# An antibody Fv against a bacterial monooxygenase

The surface covered by this binder consists of two helical stretches, a short strand and neighboring loops on an antibiotic biosynthesis monooxygenase from an Acidimicrobiaceae bacterium. All structures and binding effects here are model predictions, not experimental findings.

Target: MQLIYFETVRDSHDNDDLHATAVADMRVLAEETDGFVQWRDRDEGLTYWGVVIFENEEAAVRWSTHPDHARIHNLAEGGLYASIRTIAFDSVRDKSYRDGA

Starting Fv: VH: EVQLQESGPSLVKPSQTLSLTCSVTGDSVDVKMWSWIRKFPGNKLEYMGYIDNVGDTGYHPSLKSRISITRDTSKNQYYLQLNSVTTEDTATYYCARSGGRYWGQGTSVTVSS VL: DIVLTQSPATLSVTPGDSVSLSCRASQSVIFFLHWYQQKSHESPRLLIKYADTLLSGIPSRFSGSGSGTDFTLSINSVETEDFGMYFCQQRYGTHWTFGGGTKLEIK

A model of the two together, with the target as the first chain:
């Protein structure tokens, strides 16, 4: 699997609507990408961070190179965020437990 | 291959709670965002709200005091509950995946005494 | 609230005509404007996302244009299967709204 960590920092709440739009639409685009596995995120006021997981690098690249991704990303980078950070990780182990009782 | 199907009552009395179920096949309620939309007589559409992969919700402000969207991931279903209905809640109710690409067929609900 | 005003309310045409449907937003939605078709007894069908991006499987006679507050859906050479309701939707911010719709009907 491939996990993409992302973090954004804003200077103020002036662009809350554009931020919410960018997050929602990037998430919907990921959900519509073949090989999508999971999205988890957290809004901590002006710091927003999350992870998106795809089955493999090819799926993550389909998302990150999608024309809609570029269009939203370029709009968001046009002064919405004071900083943006992304890190890609490859999984080396995948373990789960489902019998929680 | 993704299919959504609404189910629930076609007639509800004023002041009662409207409860609807969306059954999803070919996709997972557990990992994506899912929505409820309604269409009033006269062809007006209203986005009611959504539930996400962790169970967090967002609601239309005019409905926030009486709407609840929940899920049961073991059944791959999500639900609409609308409290204290009036005749103005008469509509066709749709479940949809939040991107707008997949919709249920819709279920007609009449609120009448 | 962002109000979307669609015009005309009804558009009567003959198959083969080309038409344009208008959607105007009460404030800028940038390009976060989408178009749906709904035929009788069917659920809405997404045609165009982000003002101008045609979804896979939608006939190329459909196109969209605009940004900010003024948006247009165009159908080049209307076919009999195109008759029905057309809605615009904005998905800007946290409160998404639909337009009132345009009915495309046979003349």
């Amino acid at each position: 699997m491939q996990l993409i960590y992302f973090e954004t920092v804003r200077d103020s709440h002036d662009n809350d609507d554009l931020h919410a739009t960018a997050v929602a639409d990037m998430r919907v685009l990921a959900e519509e990408t073949d090989g999508f596995v999971q999205w988890r995120d957290r809004d901590e006021g002006l710091t927003y961070w999350g992870v998106v997981i795809f089955e493999n690098e090819e799926a993550a690249v389909r998302w990150s190179t999608h024309p809609d991704h570029a269009r939203i990303h370029n709009l968001a980078e046009g002064g919405l965020y004071a900083s943006i950070r992304t890190i890609a990780f490859d999984s080396v182990r995948d373990k789960s437990y489902r019998d929680g009782a | 291959e993704v299919q959504l199907q609404e189910s629930g009552p076609s007639l509800v009395k004023p002041s009662q709670t409207l409860s609807l179920t969306c059954s999803v096949t070919g996709d997972s309620v557990d990992v994506k965002m899912w929505s409820w939309i309604r269409k009033f007589p006269g062809n007006k559409l209203e986005y009611m709200g959504y539930i996400d992969n962790v169970g967090d919700t967002g609601y239309h402000p005019s409905l926030k005091s009486r709407i609840s969207i929940t899920r049961d991931t073991s059944k791959n279903q999500y639900y609409l509950q609308l409290n204290s209905v009036t005749t103005e809640d008469t509509a066709t109710y749709y479940c949809a995946r939040s991107g707008g690409r997949y919709w249920g067929q819709g279920t007609s609900v009449t609120v009448s005494s | 609230d962002i109000v979307l005003t669609q015009s005309p309310a009804t558009l009567s045409v003959t198959p083969g005509d080309s038409v344009s449907l208008s959607c105007r937003a009460s404030q800028s939605v940038i390009f976060f404007l989408h178009w749906y078709q709904q035929k009788s007894h069917e659920s809405p069908r997404l045609l165009i996302k982000y003002a101008d991006t045609l979804l896979s499987g939608i006939p190329s006679r459909f196109s969209g244009s605009g940004s900010g507050t003024d948006f247009t859906l165009s159908i080049n050479s209307v076919e009999t299967e195109d008759f029905g309701m057309y809605f615009c939707q904005q998905r800007y911010g946290t409160h998404w709204t639909f337009g009132g719709g345009t009915k495309l009907e046979i003349k």

Numbering runs sequentially along each chain, and binder residues are labeled VH or VL. VL faces the target's helices around Thr21, Asp25 and Arg71, while VH spans target Arg27 to Arg40. Each mutant is built on and compared with the current lead, initially the starting Fv.

## VL CDR2 and the target helices

VH Gly99Asp with VL Ile30Arg and Tyr50Leu is evaluated for binding, and the prediction is strongly unfavorable. In the lead, VH Gly99 grazes target Val28 and Glu32, and VL Ile30 rests against target Leu75. VL Tyr50 hydrogen-bonds to target Asp25, lies against Asp68 and makes a backbone hydrogen bond with Arg71. The mutant cannot be placed reliably, so its contacts are unknown.

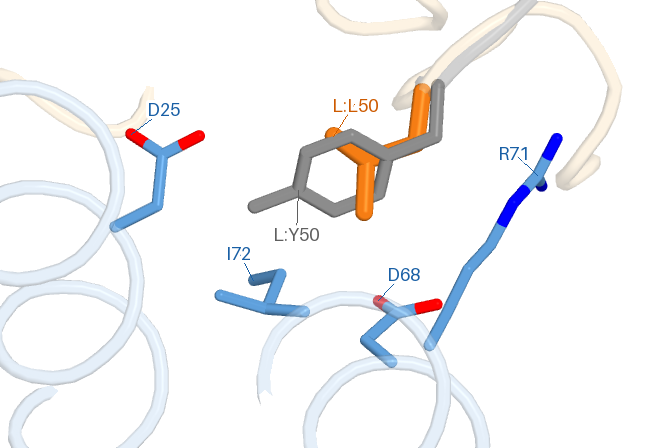
VL Tyr50Leu, overlaid on the lead's pose near target Asp25, Asp68 and Arg71, with the old side chain gray, the new one orange and target residues blue. Throughout, dashed lines are the polar contacts of just the one model drawn; the text goes by what most predictions agree on, which may be fewer bonds.

Next come VH Asp52Glu and VL Tyr50Met, and predicted affinity falls sharply. VH Glu52 preserves the salt bridge to target Arg27. VL Met50 touches target Asp68 and Ile72, and VL Thr53 gains a hydrogen bond to Asp68, but the bond to target Asp25 disappears. That loss may matter, though the longer VH side chain could also contribute.

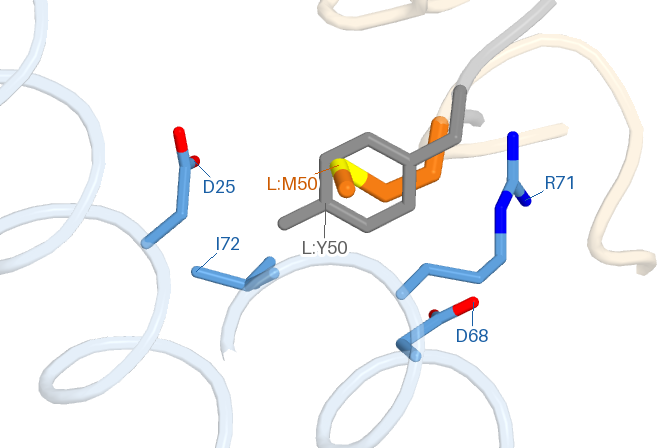
VL Tyr50Met among target Asp25, Asp68, Arg71 and Ile72.

The mutant carrying VH Arg101Ala and VL Tyr50Trp is modelled as a much weaker binder. VH Ala101 cannot keep the salt bridge to target Glu32. VL Trp50 spreads over target Asp25, Asp68, Arg71 and Ile72 but lacks the hydrogen bond to Asp25. Either polar loss could be responsible.

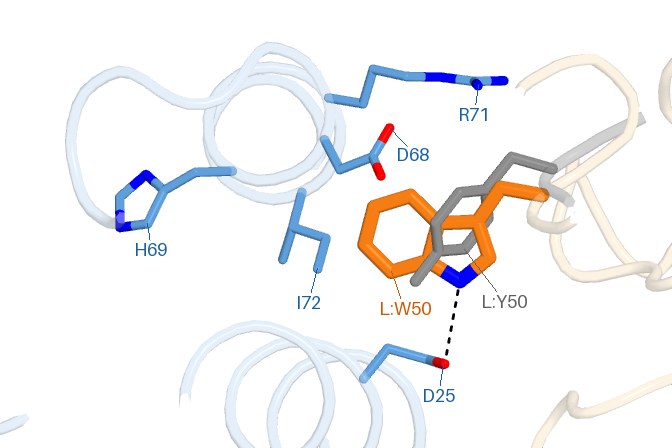
VL Tyr50Trp with target Asp25, Asp68, His69, Arg71 and Ile72.

For VL Tyr50Asn alone, the computed call is favorable, and it becomes the current lead. Asparagine gives up the ring's packing but retains the hydrogen bonds with target Asp25 and Arg71, while VL Phe32 gains contact with target Ile72. Here, a donor for the Asp25 carboxylate seems more important than bulk.

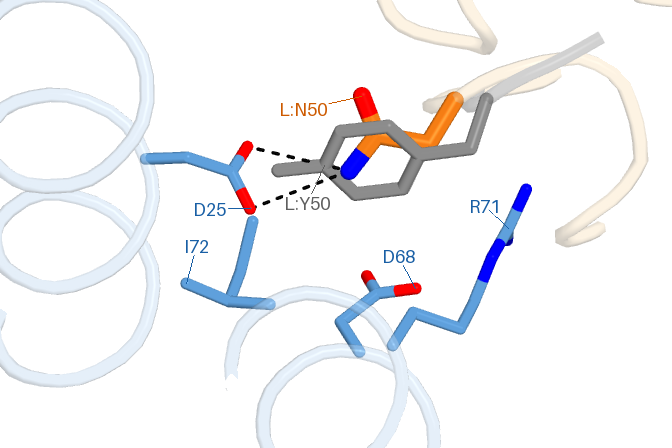
VL Tyr50Asn beside target Asp25, Asp68, Arg71 and Ile72.

## The edges of the interface

With VL Thr53Asn and Tyr92Ile, predicted affinity worsens. VL Asn53 turns a glancing contact with target Asp68 into a hydrogen bond. However, VL Tyr92 covers target Asp17, Leu18 and Thr21, whereas isoleucine only brushes Thr21. The lost coverage may outweigh the new bond.

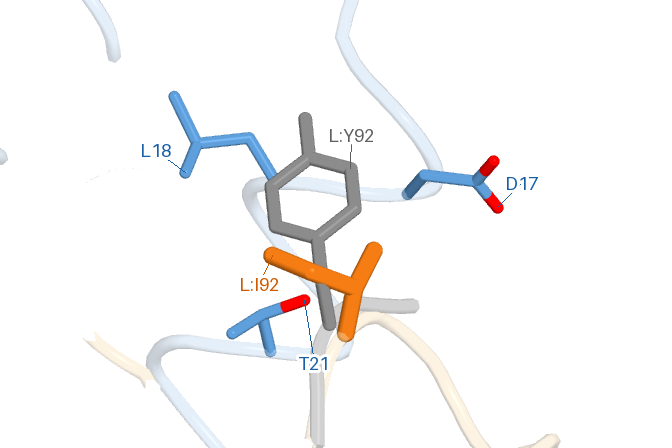
VL Tyr92Ile near target Asp17, Leu18 and Thr21.

VH Val54Thr behaves in the model much like the lead, which stays. This CDR2 residue's contact with target Arg40 becomes faint, and VH Val31 loses its packing against target Phe36, with little apparent cost.

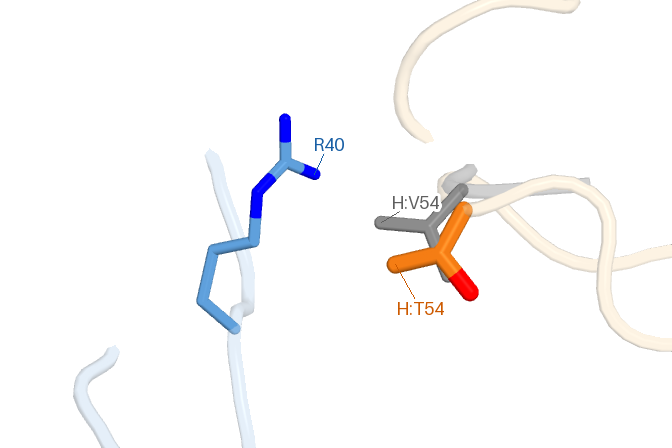
VH Val54Thr beside target Arg40.

VL Tyr92Val is assessed alone, and the prediction is unfavorable. Like isoleucine, valine loses target Asp17 and Leu18 and scarcely reaches Thr21. This isolates the position and suggests that a short, branched side chain cannot cover the helix as a ring does.

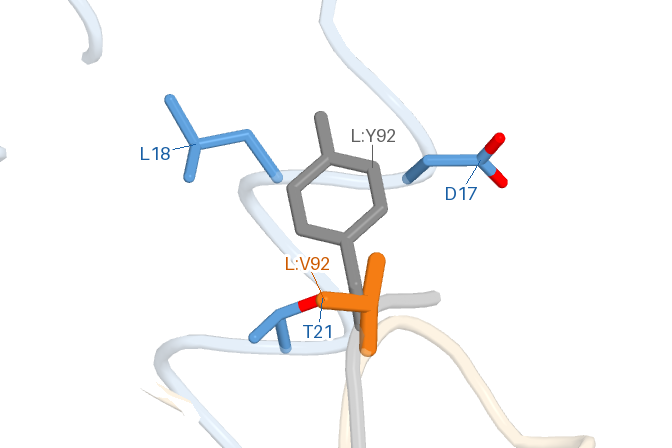
VL Tyr92Val near target Asp17, Leu18 and Thr21.

After VL Asp52Tyr, predicted affinity is maintained, and the lead is unchanged. The salt bridge to target Arg71 gives way to a hydrogen bond and packing with the same arginine, and VL Thr53 settles against target Asp68. A negative charge appears optional here.

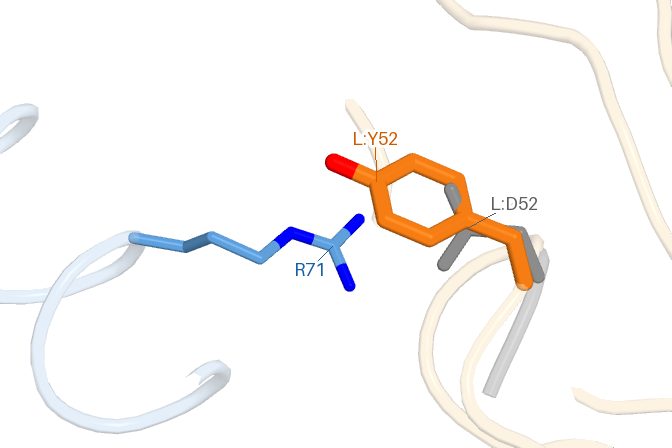
VL Asp52Tyr beside target Arg71.

## The CDR1 and CDR2 contacts

The mutant combining VH Val31Pro, Lys32Ser and Asn53Thr is predicted to bind far more weakly. In the lead, VH Val31 and Lys32 lie against target Phe36, and Lys32 bonds to the backbone of target Glu31. VH Asn53 hydrogen-bonds to target Arg27, Gln38 and the Trp39 backbone. The shorter polar replacements may not sustain this network, but no dependable pose emerges to show it.

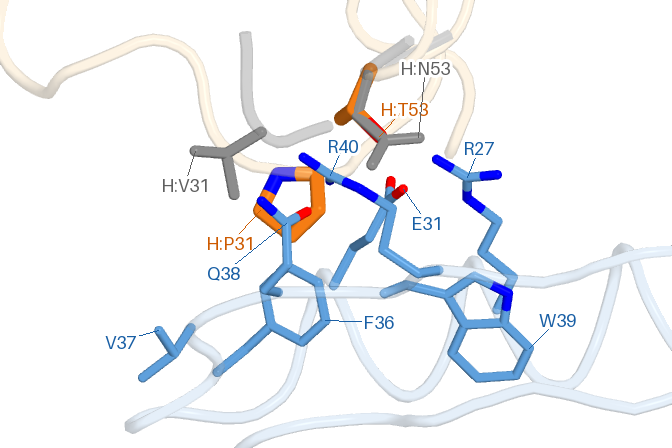
VH Asn53Thr and Val31Pro, overlaid on the lead's pose near target Arg27, Glu31, Phe36 and Trp39.

For VH Lys32Tyr with VL Asn50Tyr and Thr53Asn, the computed verdict is strongly unfavorable. Again the binding arrangement is uncertain. Tyrosine at VL 50 fits the starting interface, so suspicion falls more on losing the VH lysine that bonds to target Glu31, although no mutation is isolated.

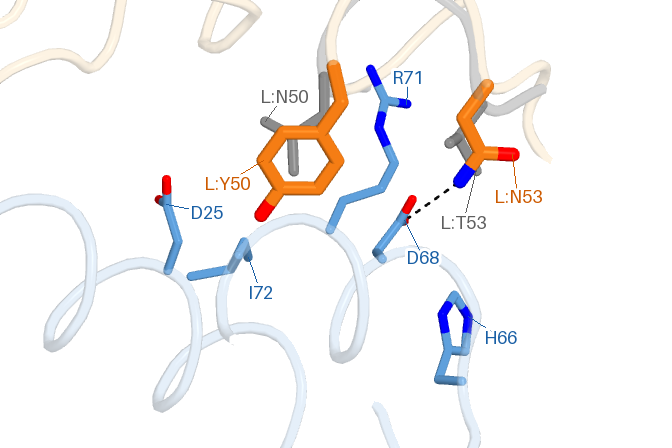
VL Asn50Tyr and Thr53Asn near target Asp25, Asp68 and Arg71.

## The CDR3 loops and their surroundings

With VL Gly93Pro, predicted affinity drops steeply. Proline touches target Asp17 and VL Ile30 gains target Leu18, but glycine's backbone hydrogen bond to target Thr21 is lost. So is the distant salt bridge between VH Asp52 and target Arg27. Proline restricts the backbone and lacks an amide hydrogen, so it may distort the loop and shift the whole Fv.

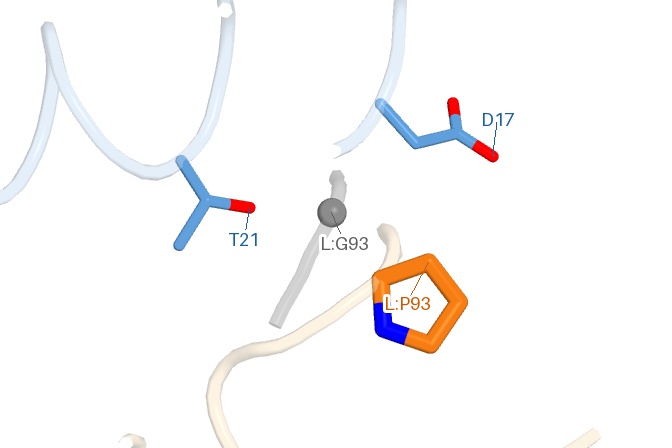
VL Gly93Pro beside target Asp17 and Thr21.

The mutant with VH Val31Ile, VH Gly100Phe and VL Asn50Tyr is modelled as an improved binder and takes over as lead. VH Ile31 keeps the contact with target Phe36, and VH Phe100, like glycine, has no persistent target contact. VL Tyr50 retains its hydrogen bonds and recovers packing against target Asp25 and Asp68, while VL Phe32 loses target Ile72. Since asparagine earlier outperforms tyrosine, the VH mutations may supply the gain, but the contacts do not explain how.

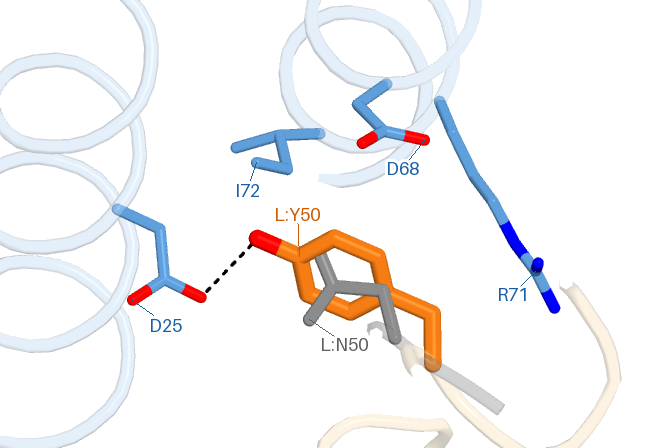
VL Asn50Tyr among target Asp25, Asp68, Arg71 and Ile72.

VH Val54Thr is evaluated in this new background, and the prediction is neutral, so valine stays. This time threonine keeps the packing against target Arg40. The two residues have similar shapes, and the added hydroxyl seems to matter little.

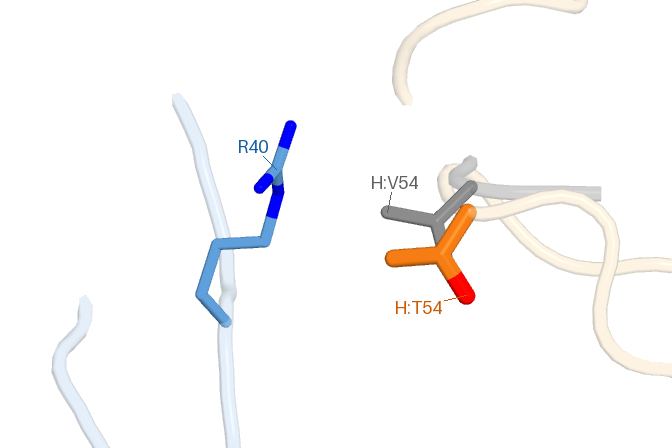
VH Val54Thr next to target Arg40.

With VL Tyr92Phe and Trp96Tyr, predicted affinity improves, and both pass into the lead. VL Phe92 still covers target Asp17, Leu18 and Thr21, suggesting that the ring suffices without its hydroxyl. VL Tyr96 lightly touches target Ala24, where tryptophan has no lasting contact. Neither mutation can be credited separately.

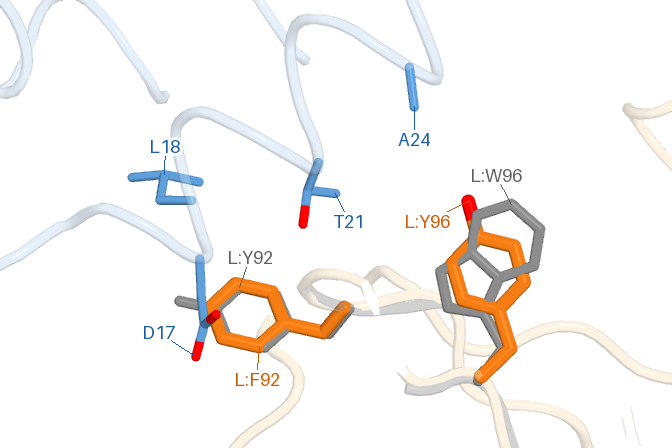
VL Tyr92Phe and Trp96Tyr with target Asp17, Leu18, Thr21 and Ala24.

The mutant bearing VH Arg101Tyr with VL Ile30Arg and Gly93Asn behaves in the model as a severely compromised binder. VH Tyr101 touches target Glu32 without a salt bridge, and VL Arg30 only skims target Leu18 and Leu75. VL Asn93 meets target Asp17 but loses the backbone bond to Thr21. VL Phe92 picks up such a bond, yet loses its packing with both residues, and VH Met33 loses packing with target Glu31. The damage could have several sources.

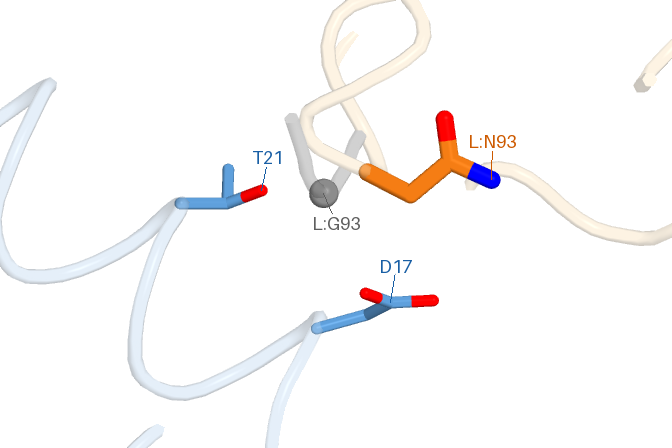
VL Gly93Asn beside target Asp17 and Thr21.

For VH Gly99Ile with VL Phe31Leu and Tyr50Arg, the computed call is strongly unfavorable. The mutant has no trustworthy placement. Isoleucine might crowd target Val28 and Glu32, and leucine removes a ring that covers target Arg71, Ile72 and Leu75. The new arginine could pair with target Asp25 but might be repelled by Arg71.

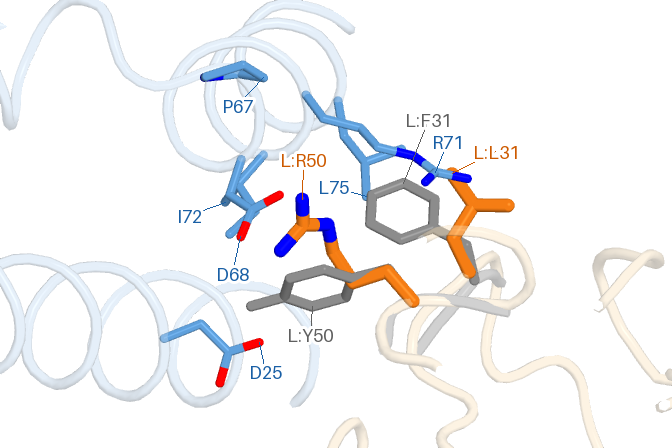
VL Tyr50Arg and Phe31Leu, overlaid on the lead's pose near target Asp25, Asp68, Arg71 and Leu75.

## The interface as a whole

The best design carries VH Val31Ile and Gly100Phe with VL Tyr92Phe and Trp96Tyr, and VL 50 is tyrosine again. It is predicted to bind far better than the start, with a confidently modelled interface.

Final Fv: VH: EVQLQESGPSLVKPSQTLSLTCSVTGDSVDIKMWSWIRKFPGNKLEYMGYIDNVGDTGYHPSLKSRISITRDTSKNQYYLQLNSVTTEDTATYYCARSGFRYWGQGTSVTVSS VL: DIVLTQSPATLSVTPGDSVSLSCRASQSVIFFLHWYQQKSHESPRLLIKYADTLLSGIPSRFSGSGSGTDFTLSINSVETEDFGMYFCQQRFGTHYTFGGGTKLEIK

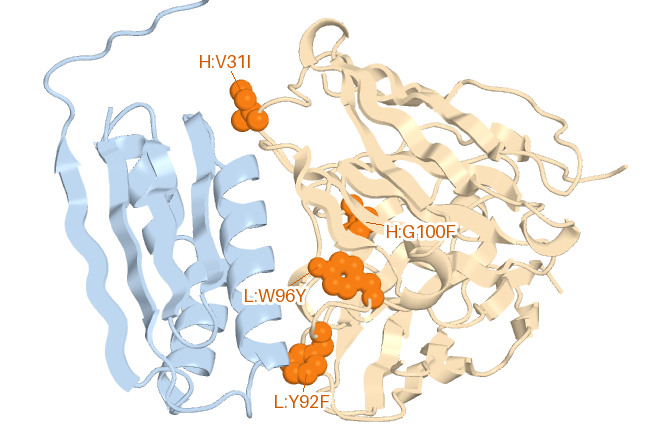
The final complex, with the target pale blue, the binder pale orange and side chains differing from the start as orange spheres.

On the VL side, the predictions favor an aromatic ring at 92 over target Asp17, Leu18 and Thr21, with glycine at 93 for the backbone bond. Position 50 suits a neutral donor to target Asp25, either tyrosine or asparagine. Hydrophobic Ile30, Phe31 and Phe32 cover target Leu75, and Lys49 pairs with target Asp68.

On the VH side, the favored design offers Arg97 and Arg101 to target Glu32, Asp52 and Asn53 to target Arg27, Lys32 and Met33 to target Glu31, and an aliphatic residue at 31 to target Phe36. VH 54 tolerates threonine, and VL 52 tolerates tyrosine.

The predictions argue most directly against valine at VL 92 and proline at VL 93. Replacing VH Lys32, Gly99 or Arg101, putting arginine at VL 30, or losing the bond to target Asp25 also looks risky, though that evidence comes only from combined mutations.